Scientist: The target is a bacterial organic hydroperoxide resistance transcriptional regulator: MKTDERFIFLIGQARSRLFARLDQSLIDAAGITAAQARALYYLLTNDGCPTGDLSRALALDKSAATGLIDRLEDKGLVARRAVSSDRSSIGVFLTESGRNAARICLGVTKKLNDTLKEGLSREEIDVFSRVLKKIIRRVSI

The starting nanobody, numbered sequentially, is: QVQLVETGGGLVQPGGSLRLSCTASGFTFSNYFATWYRQAPGKQRELVAVISINGGYTNYTDSVRGRFTISRDNTKNMVYLQMNSLKPEDTAVYYCNVNSLTSWGQGTQVTVSS

The predicted pose of the binder on its target:
Amino acid sequence: MKTDERFIFLIGQARSRLFARLDQSLIDAAGITAAQARALYYLLTNDGCPTGDLSRALALDKSAATGLIDRLEDKGLVARRAVSSDRSSIGVFLTESGRNAARICLGVTKKLNDTLKEGLSREEIDVFSRVLKKIIRRVSI
Amino acid sequence: QVQLVETGGGLVQPGGSLRLSCTASGFTFSNYFATWYRQAPGKQRELVAVISINGGYTNYTDSVRGRFTISRDNTKNMVYLQMNSLKPEDTAVYYCNVNSLTSWGQGTQVTVSS
Repeated sequence: MKTDERFIFLIGQARSRLFARLDQSLIDAAGITAAQARALYYLLTNDGCPTGDLSRALALDKSAATGLIDRLEDKGLVARRAVSSDRSSIGVFLTESGRNAARICLGVTKKLNDTLKEGLSREEIDVFSRVLKKIIRRVSI
Repeated sequence: QVQLVETGGGLVQPGGSLRLSCTASGFTFSNYFATWYRQAPGKQRELVAVISINGGYTNYTDSVRGRFTISRDNTKNMVYLQMNSLKPEDTAVYYCNVNSLTSWGQGTQVTVSS
């Protein structure tokens, strides 16, 4: 029986298992999902952005983005405030706890990524990174 | 009612050590990541250290890295800050906090003076 060497299958399985592990690790460390963490990461450099900008950055429709923001606000990690006297301009702001949660999540993600590299040679890491970048360029549109 | 109580402060000489403790009443501490802050007279409160819910991730402000260690014991509902190699600039009131679900406690005074 031959090992399945199809990149589409192997990458798909690796991604699925890695993201499930990442999601559980972020819940265990910070009490939030990977999707929620991505919102916090965006806000670290885009604090106070309109809700629409966050929706687009996360590739979520308006309803899904609003639900995600609601859950983050319920946890005290973000706050929605009017950006000006025009109440149609709602900004999403990190709280101090939201910044701390984002830092925890970044650290957990880095640690998981470092764990994946254990037992790999520098050459294996370099070749794998190079192959993945080539695939990304080949299928980009 | 959620209440945080910081203990373990005191007067020490430069180079000394102190261990701060934080306990919480009114909720289960183990569902929240925790932080230590400090506030020196006339200055804004600043972050000192953070620890994840499960204790597997910690981080520190640069001025204390390598000298302070944050830890937790979720079975005892406790968070700690071990402070070694204390310097006069570490003099402050130290506060613990858990994300946005709690108010500030009274803090514990740490004074480092010859």

Where does it sit?

Colleague: On a mostly helical surface comprising target A29, A30, K75 and the stretch from E96 to K111. All structures and outcomes here are computed, with no experimental confirmation. Each mutant is compared with the parent sequence, the best design so far.

Scientist: By your estimate, does G56Q+S100R strengthen, weaken or preserve binding?

Colleague: Preserves it, by this estimate. Binder G56 in CDR2 loses its hydrogen bond to target K111, and S100 in CDR3 its bonds to K75, G76 and S97. Neither replacement finds a lasting partner, so those bonds seem dispensable. The parent sequence stays.

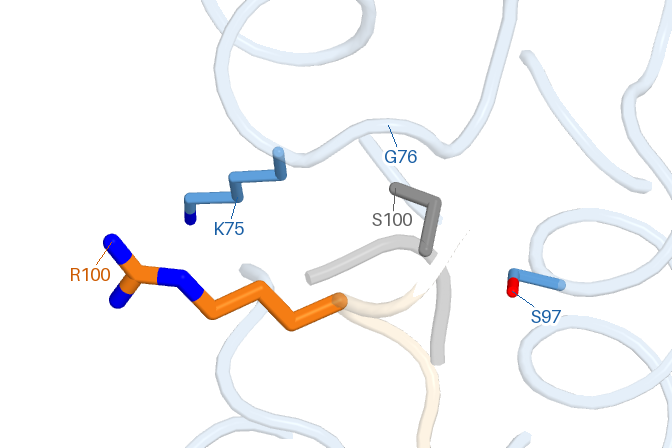
S100R near target K75, G76 and S97, with the old side chain gray, the new orange and target residues blue. Only one of the repeated predictions is pictured each time, with dashes for its possible hydrogen bonds; the text counts only contacts that most of the models share.

Scientist: What happens to binding with G56P+Y57R?

Colleague: It probably deteriorates sharply, and no reliable pose emerges. Binder Y57 in CDR2 lay against target R103, I104 and G107. Arginine might repel R103, or proline might distort the loop.

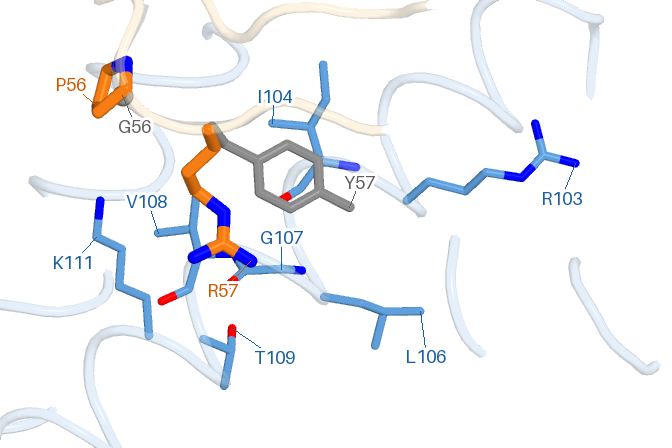
G56P+Y57R overlaid on the parent pose, near target R103, I104, G107 and K111.

Scientist: Would you classify binding with Y57W+S100D as increased, decreased or unchanged?

Colleague: Greatly decreased in the prediction, again without a dependable pose. Tryptophan may not fit the tyrosine's place on the helix, though the new charge in CDR3 could also matter.

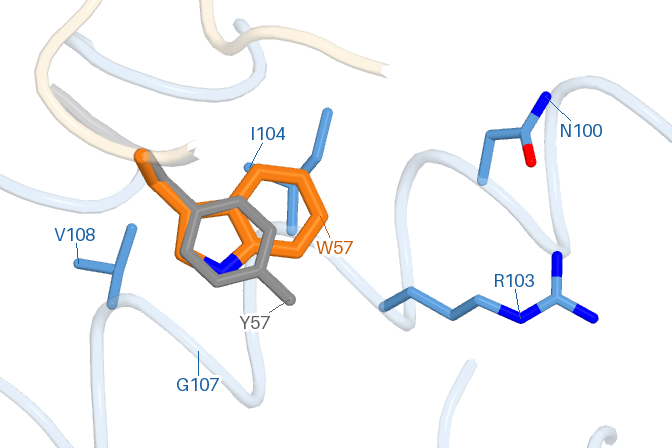
Y57W overlaid on the parent pose, near target R103, I104 and G107.

Scientist: What is your estimate for S52L?

Colleague: Much weaker predicted binding, with no clear placement. Binder S52 in CDR2 rests against target A29, where there is probably too little room for leucine.

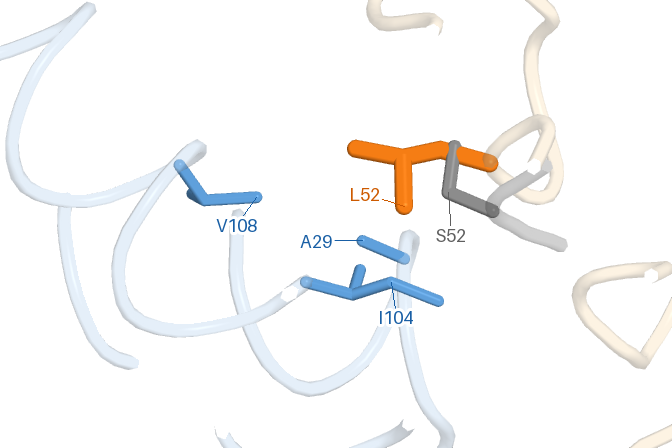
S52L near target A29, I104 and V108.

Scientist: What happens with N59W?

Colleague: Binding probably improves. Binder N59 in CDR2 had no consistent contact, whereas tryptophan lies against target R103, plausibly because a broad aromatic ring suits arginine's flat, charged group. Binder V50 also gains target N100, and S52 gains I104. This becomes the parent sequence.

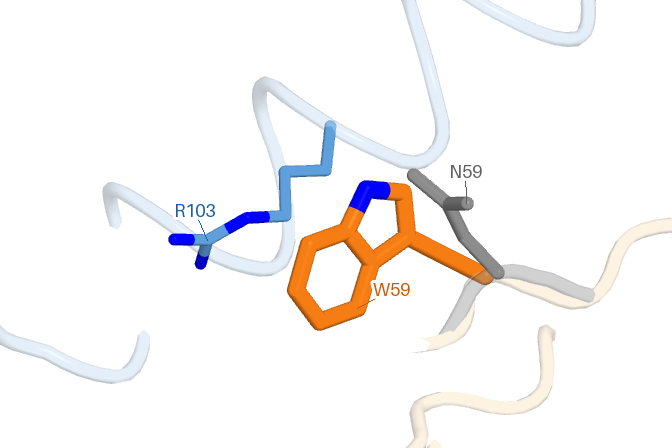
N59W beside target R103.

Scientist: How would you classify F33Y+T35S?

Colleague: Predicted binding is greatly decreased. In CDR1, binder F33 nestled among target L77, S97, N100, A101 and I104. Tyrosine hydrogen-bonds to the S97 backbone but loses L77, while position 35 only grazes N100 either way. The hydroxyl may fit this pocket poorly, though neither substitution is isolated.

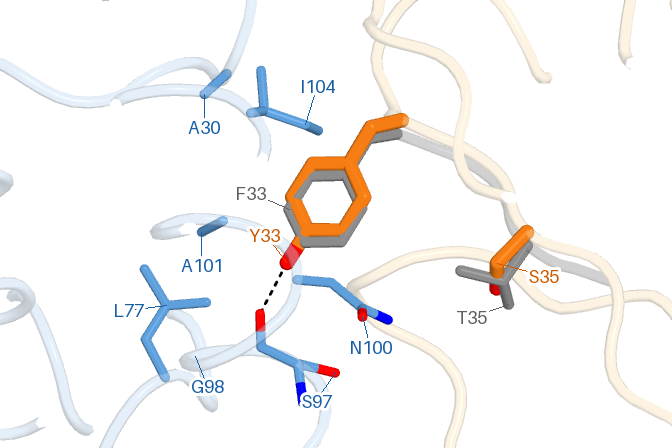
F33Y+T35S near target L77, S97, N100, A101 and I104.

Scientist: Does S100Q strengthen, weaken or preserve binding?

Colleague: Preserves it, by this estimate. Serine's backbone bond to target S97 gives way to glancing contact with D74 and K75, apparently an even trade. It is not kept.

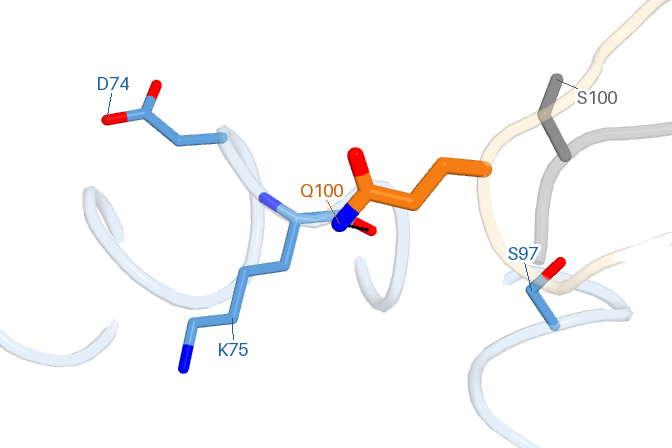
S100Q near target D74, K75 and S97.

Scientist: What happens with N54V+Y57N?

Colleague: Binding probably deteriorates. Binder position 54 in CDR2 still touches target D28. N57 keeps I104, gains V108 and hydrogen-bonds to K111, but leaves G107. The new bond may not repay the loss of a ring lying flat over glycine.

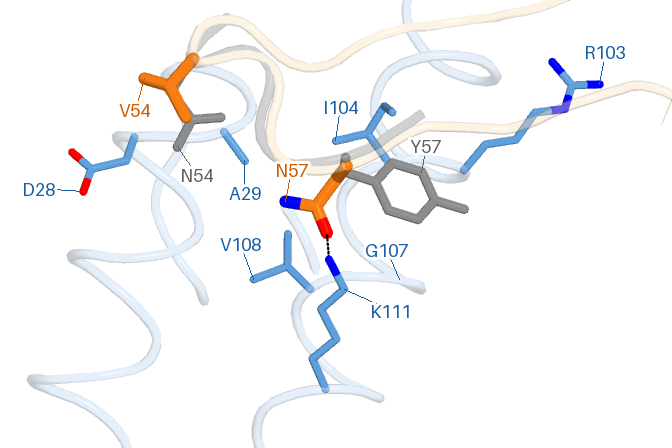
N54V+Y57N near target D28, I104, G107, V108 and K111.

Scientist: How would you classify N54T+Y57L?

Colleague: Decreased, as modelled. Threonine only brushes target D28, and leucine keeps G107 while trading I104 for V108. Hydrophobicity alone may not replace tyrosine's shape, but every mutant at 57 carries another substitution, so the cause is uncertain.

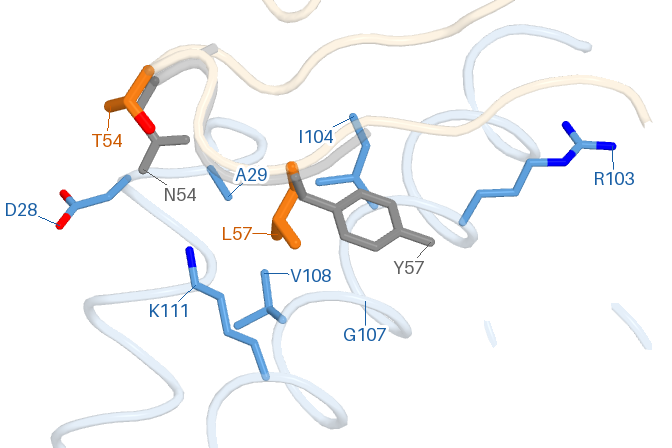
N54T+Y57L near target D28, I104, G107 and V108.

Scientist: What is your estimate for F33W?

Colleague: Predicted binding weakens greatly, and the pose becomes unreliable. Like the tyrosine mutant, this suggests the pocket by target A101 and I104 takes nothing larger than phenylalanine.

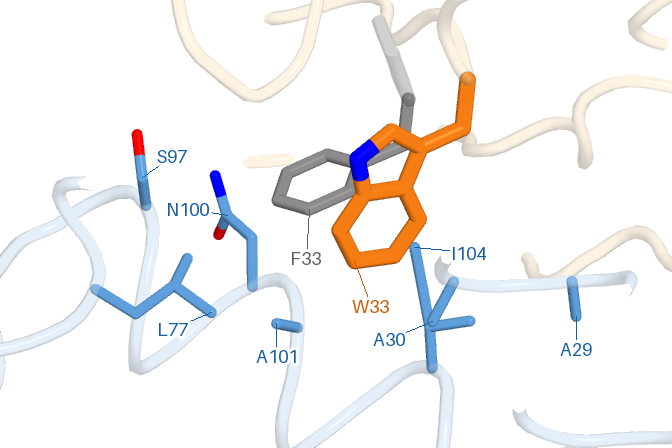
F33W near target L77, S97, N100, A101 and I104.

Scientist: What happens with T35P?

Colleague: Binding probably stays level. Proline skims target N100 as threonine did, and nearby contacts merely reshuffle, suggesting this position contributes little. The parent sequence stays.

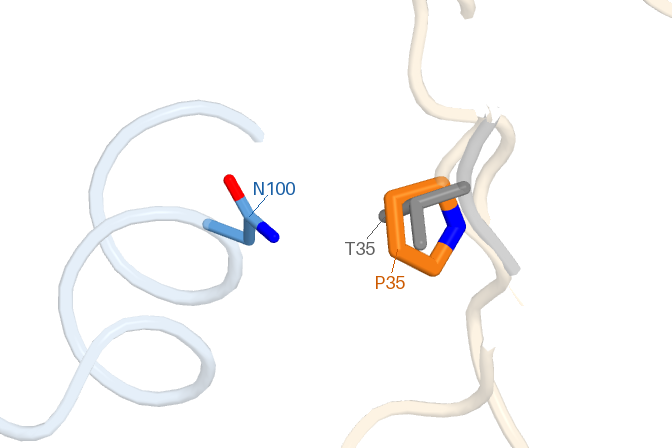
T35P beside target N100.

Scientist: How would you classify Y32K+V50I?

Colleague: Increased, in the prediction. Binder position 32 in CDR1 has no lasting target contact before or after. In CDR2, I50 keeps valine's contacts with target N100 and I104 and adds R103. Its extra carbon may fill a gap, although lysine could help indirectly. Both enter the parent sequence.

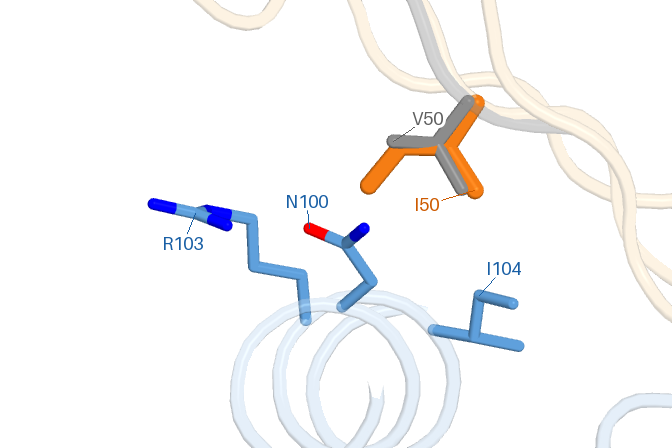
V50I near target N100, R103 and I104.

Scientist: On this parent sequence, does S100Q strengthen, weaken or preserve binding?

Colleague: Preserves it, by this estimate. Glutamine hydrogen-bonds to the backbone of target D74 instead of K75, still touches K75 and retains the S97 bond. One polar contact seems as good as another, and serine stays.

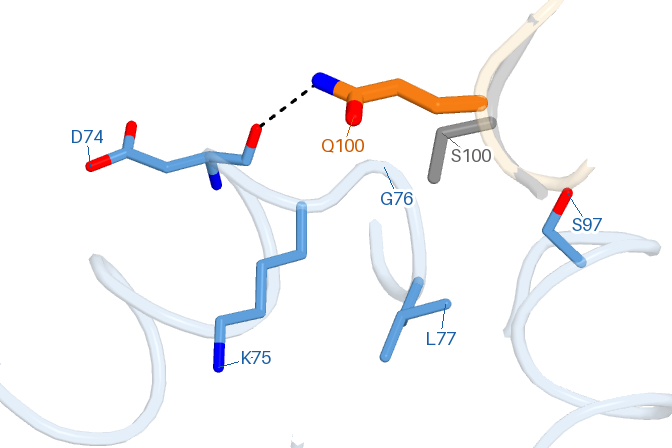
S100Q near target D74, K75 and S97.

Scientist: What happens with F33L+S100Q?

Colleague: Binding probably improves. Binder L33 keeps target N100, A101 and I104 and trades S97 for A30. Q100 bonds to K75 and S97 as serine did, and binder N99 gains a bond to S97. Since S100Q alone was neutral, the smaller, more flexible leucine likely drives the gain, perhaps with glutamine's help. Both join the parent sequence.

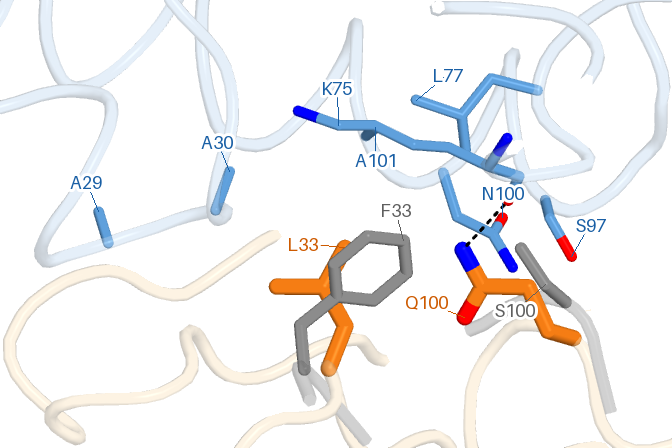
F33L+S100Q near target A30, K75, S97, N100 and A101.

Scientist: How would you classify N54Q+N99K?

Colleague: Decreased, as computed. Binder N99 in CDR3 hydrogen-bonded to target N100 and the S97 backbone, whereas lysine only grazes S97. Q54 loosens its contact with target D28, and binder Q100 loses its K75 bond. The longer side chains may overshoot their partners.

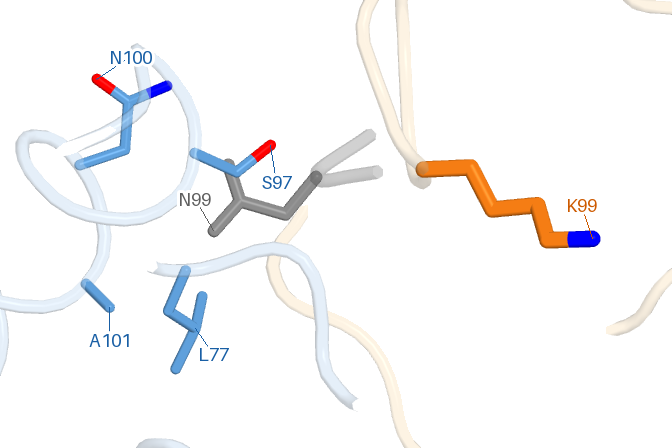
N99K near target S97, N100 and A101.

Scientist: What is your estimate for I50W?

Colleague: Far weaker predicted binding, with no trustworthy pose. The space against target N100, R103 and I104 accepts valine or isoleucine but is probably too tight for tryptophan.

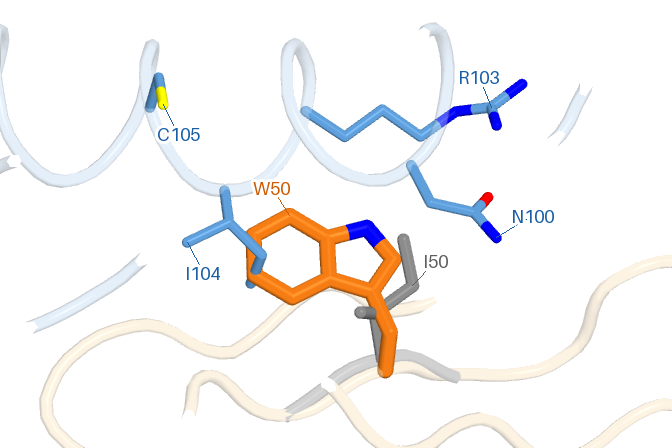
I50W overlaid on the parent pose, near target N100, R103 and I104.

Scientist: Which design is best overall?

Colleague: The one carrying Y32K+F33L+V50I+N59W+S100Q, predicted to bind far better than the start, with a confidently modelled interface: QVQLVETGGGLVQPGGSLRLSCTASGFTFSNKLATWYRQAPGKQRELVAIISINGGYTWYTDSVRGRFTISRDNTKNMVYLQMNSLKPEDTAVYYCNVNQLTSWGQGTQVTVSS

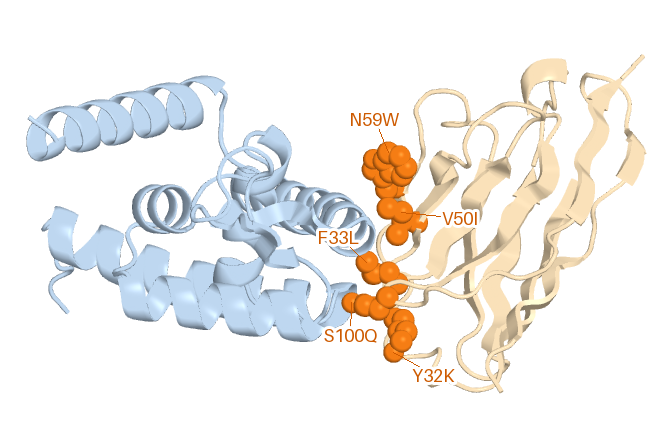
The final complex, with the target pale blue, the binder pale orange and substituted side chains as orange spheres.

Scientist: So what does this target want from a binder?

Colleague: The predictions favor close-fitting hydrophobic side chains along its helix from N100 to V108: leucine at binder position 33, isoleucine at 50, tryptophan at 59 against target R103, and probably tyrosine at 57 over G107.

Polar contacts border that core. Binder Y37, in the framework, bonds to target E96 and N100, binder N99 to S97 and N100, and the I53 backbone to A29, though Y37 and I53 were never varied. Positions 35 and 100 appear more tolerant.

The predictions argue against rings larger than phenylalanine at 33, tryptophan at 50, and bulk at 52, where a small serine fits beside target A29.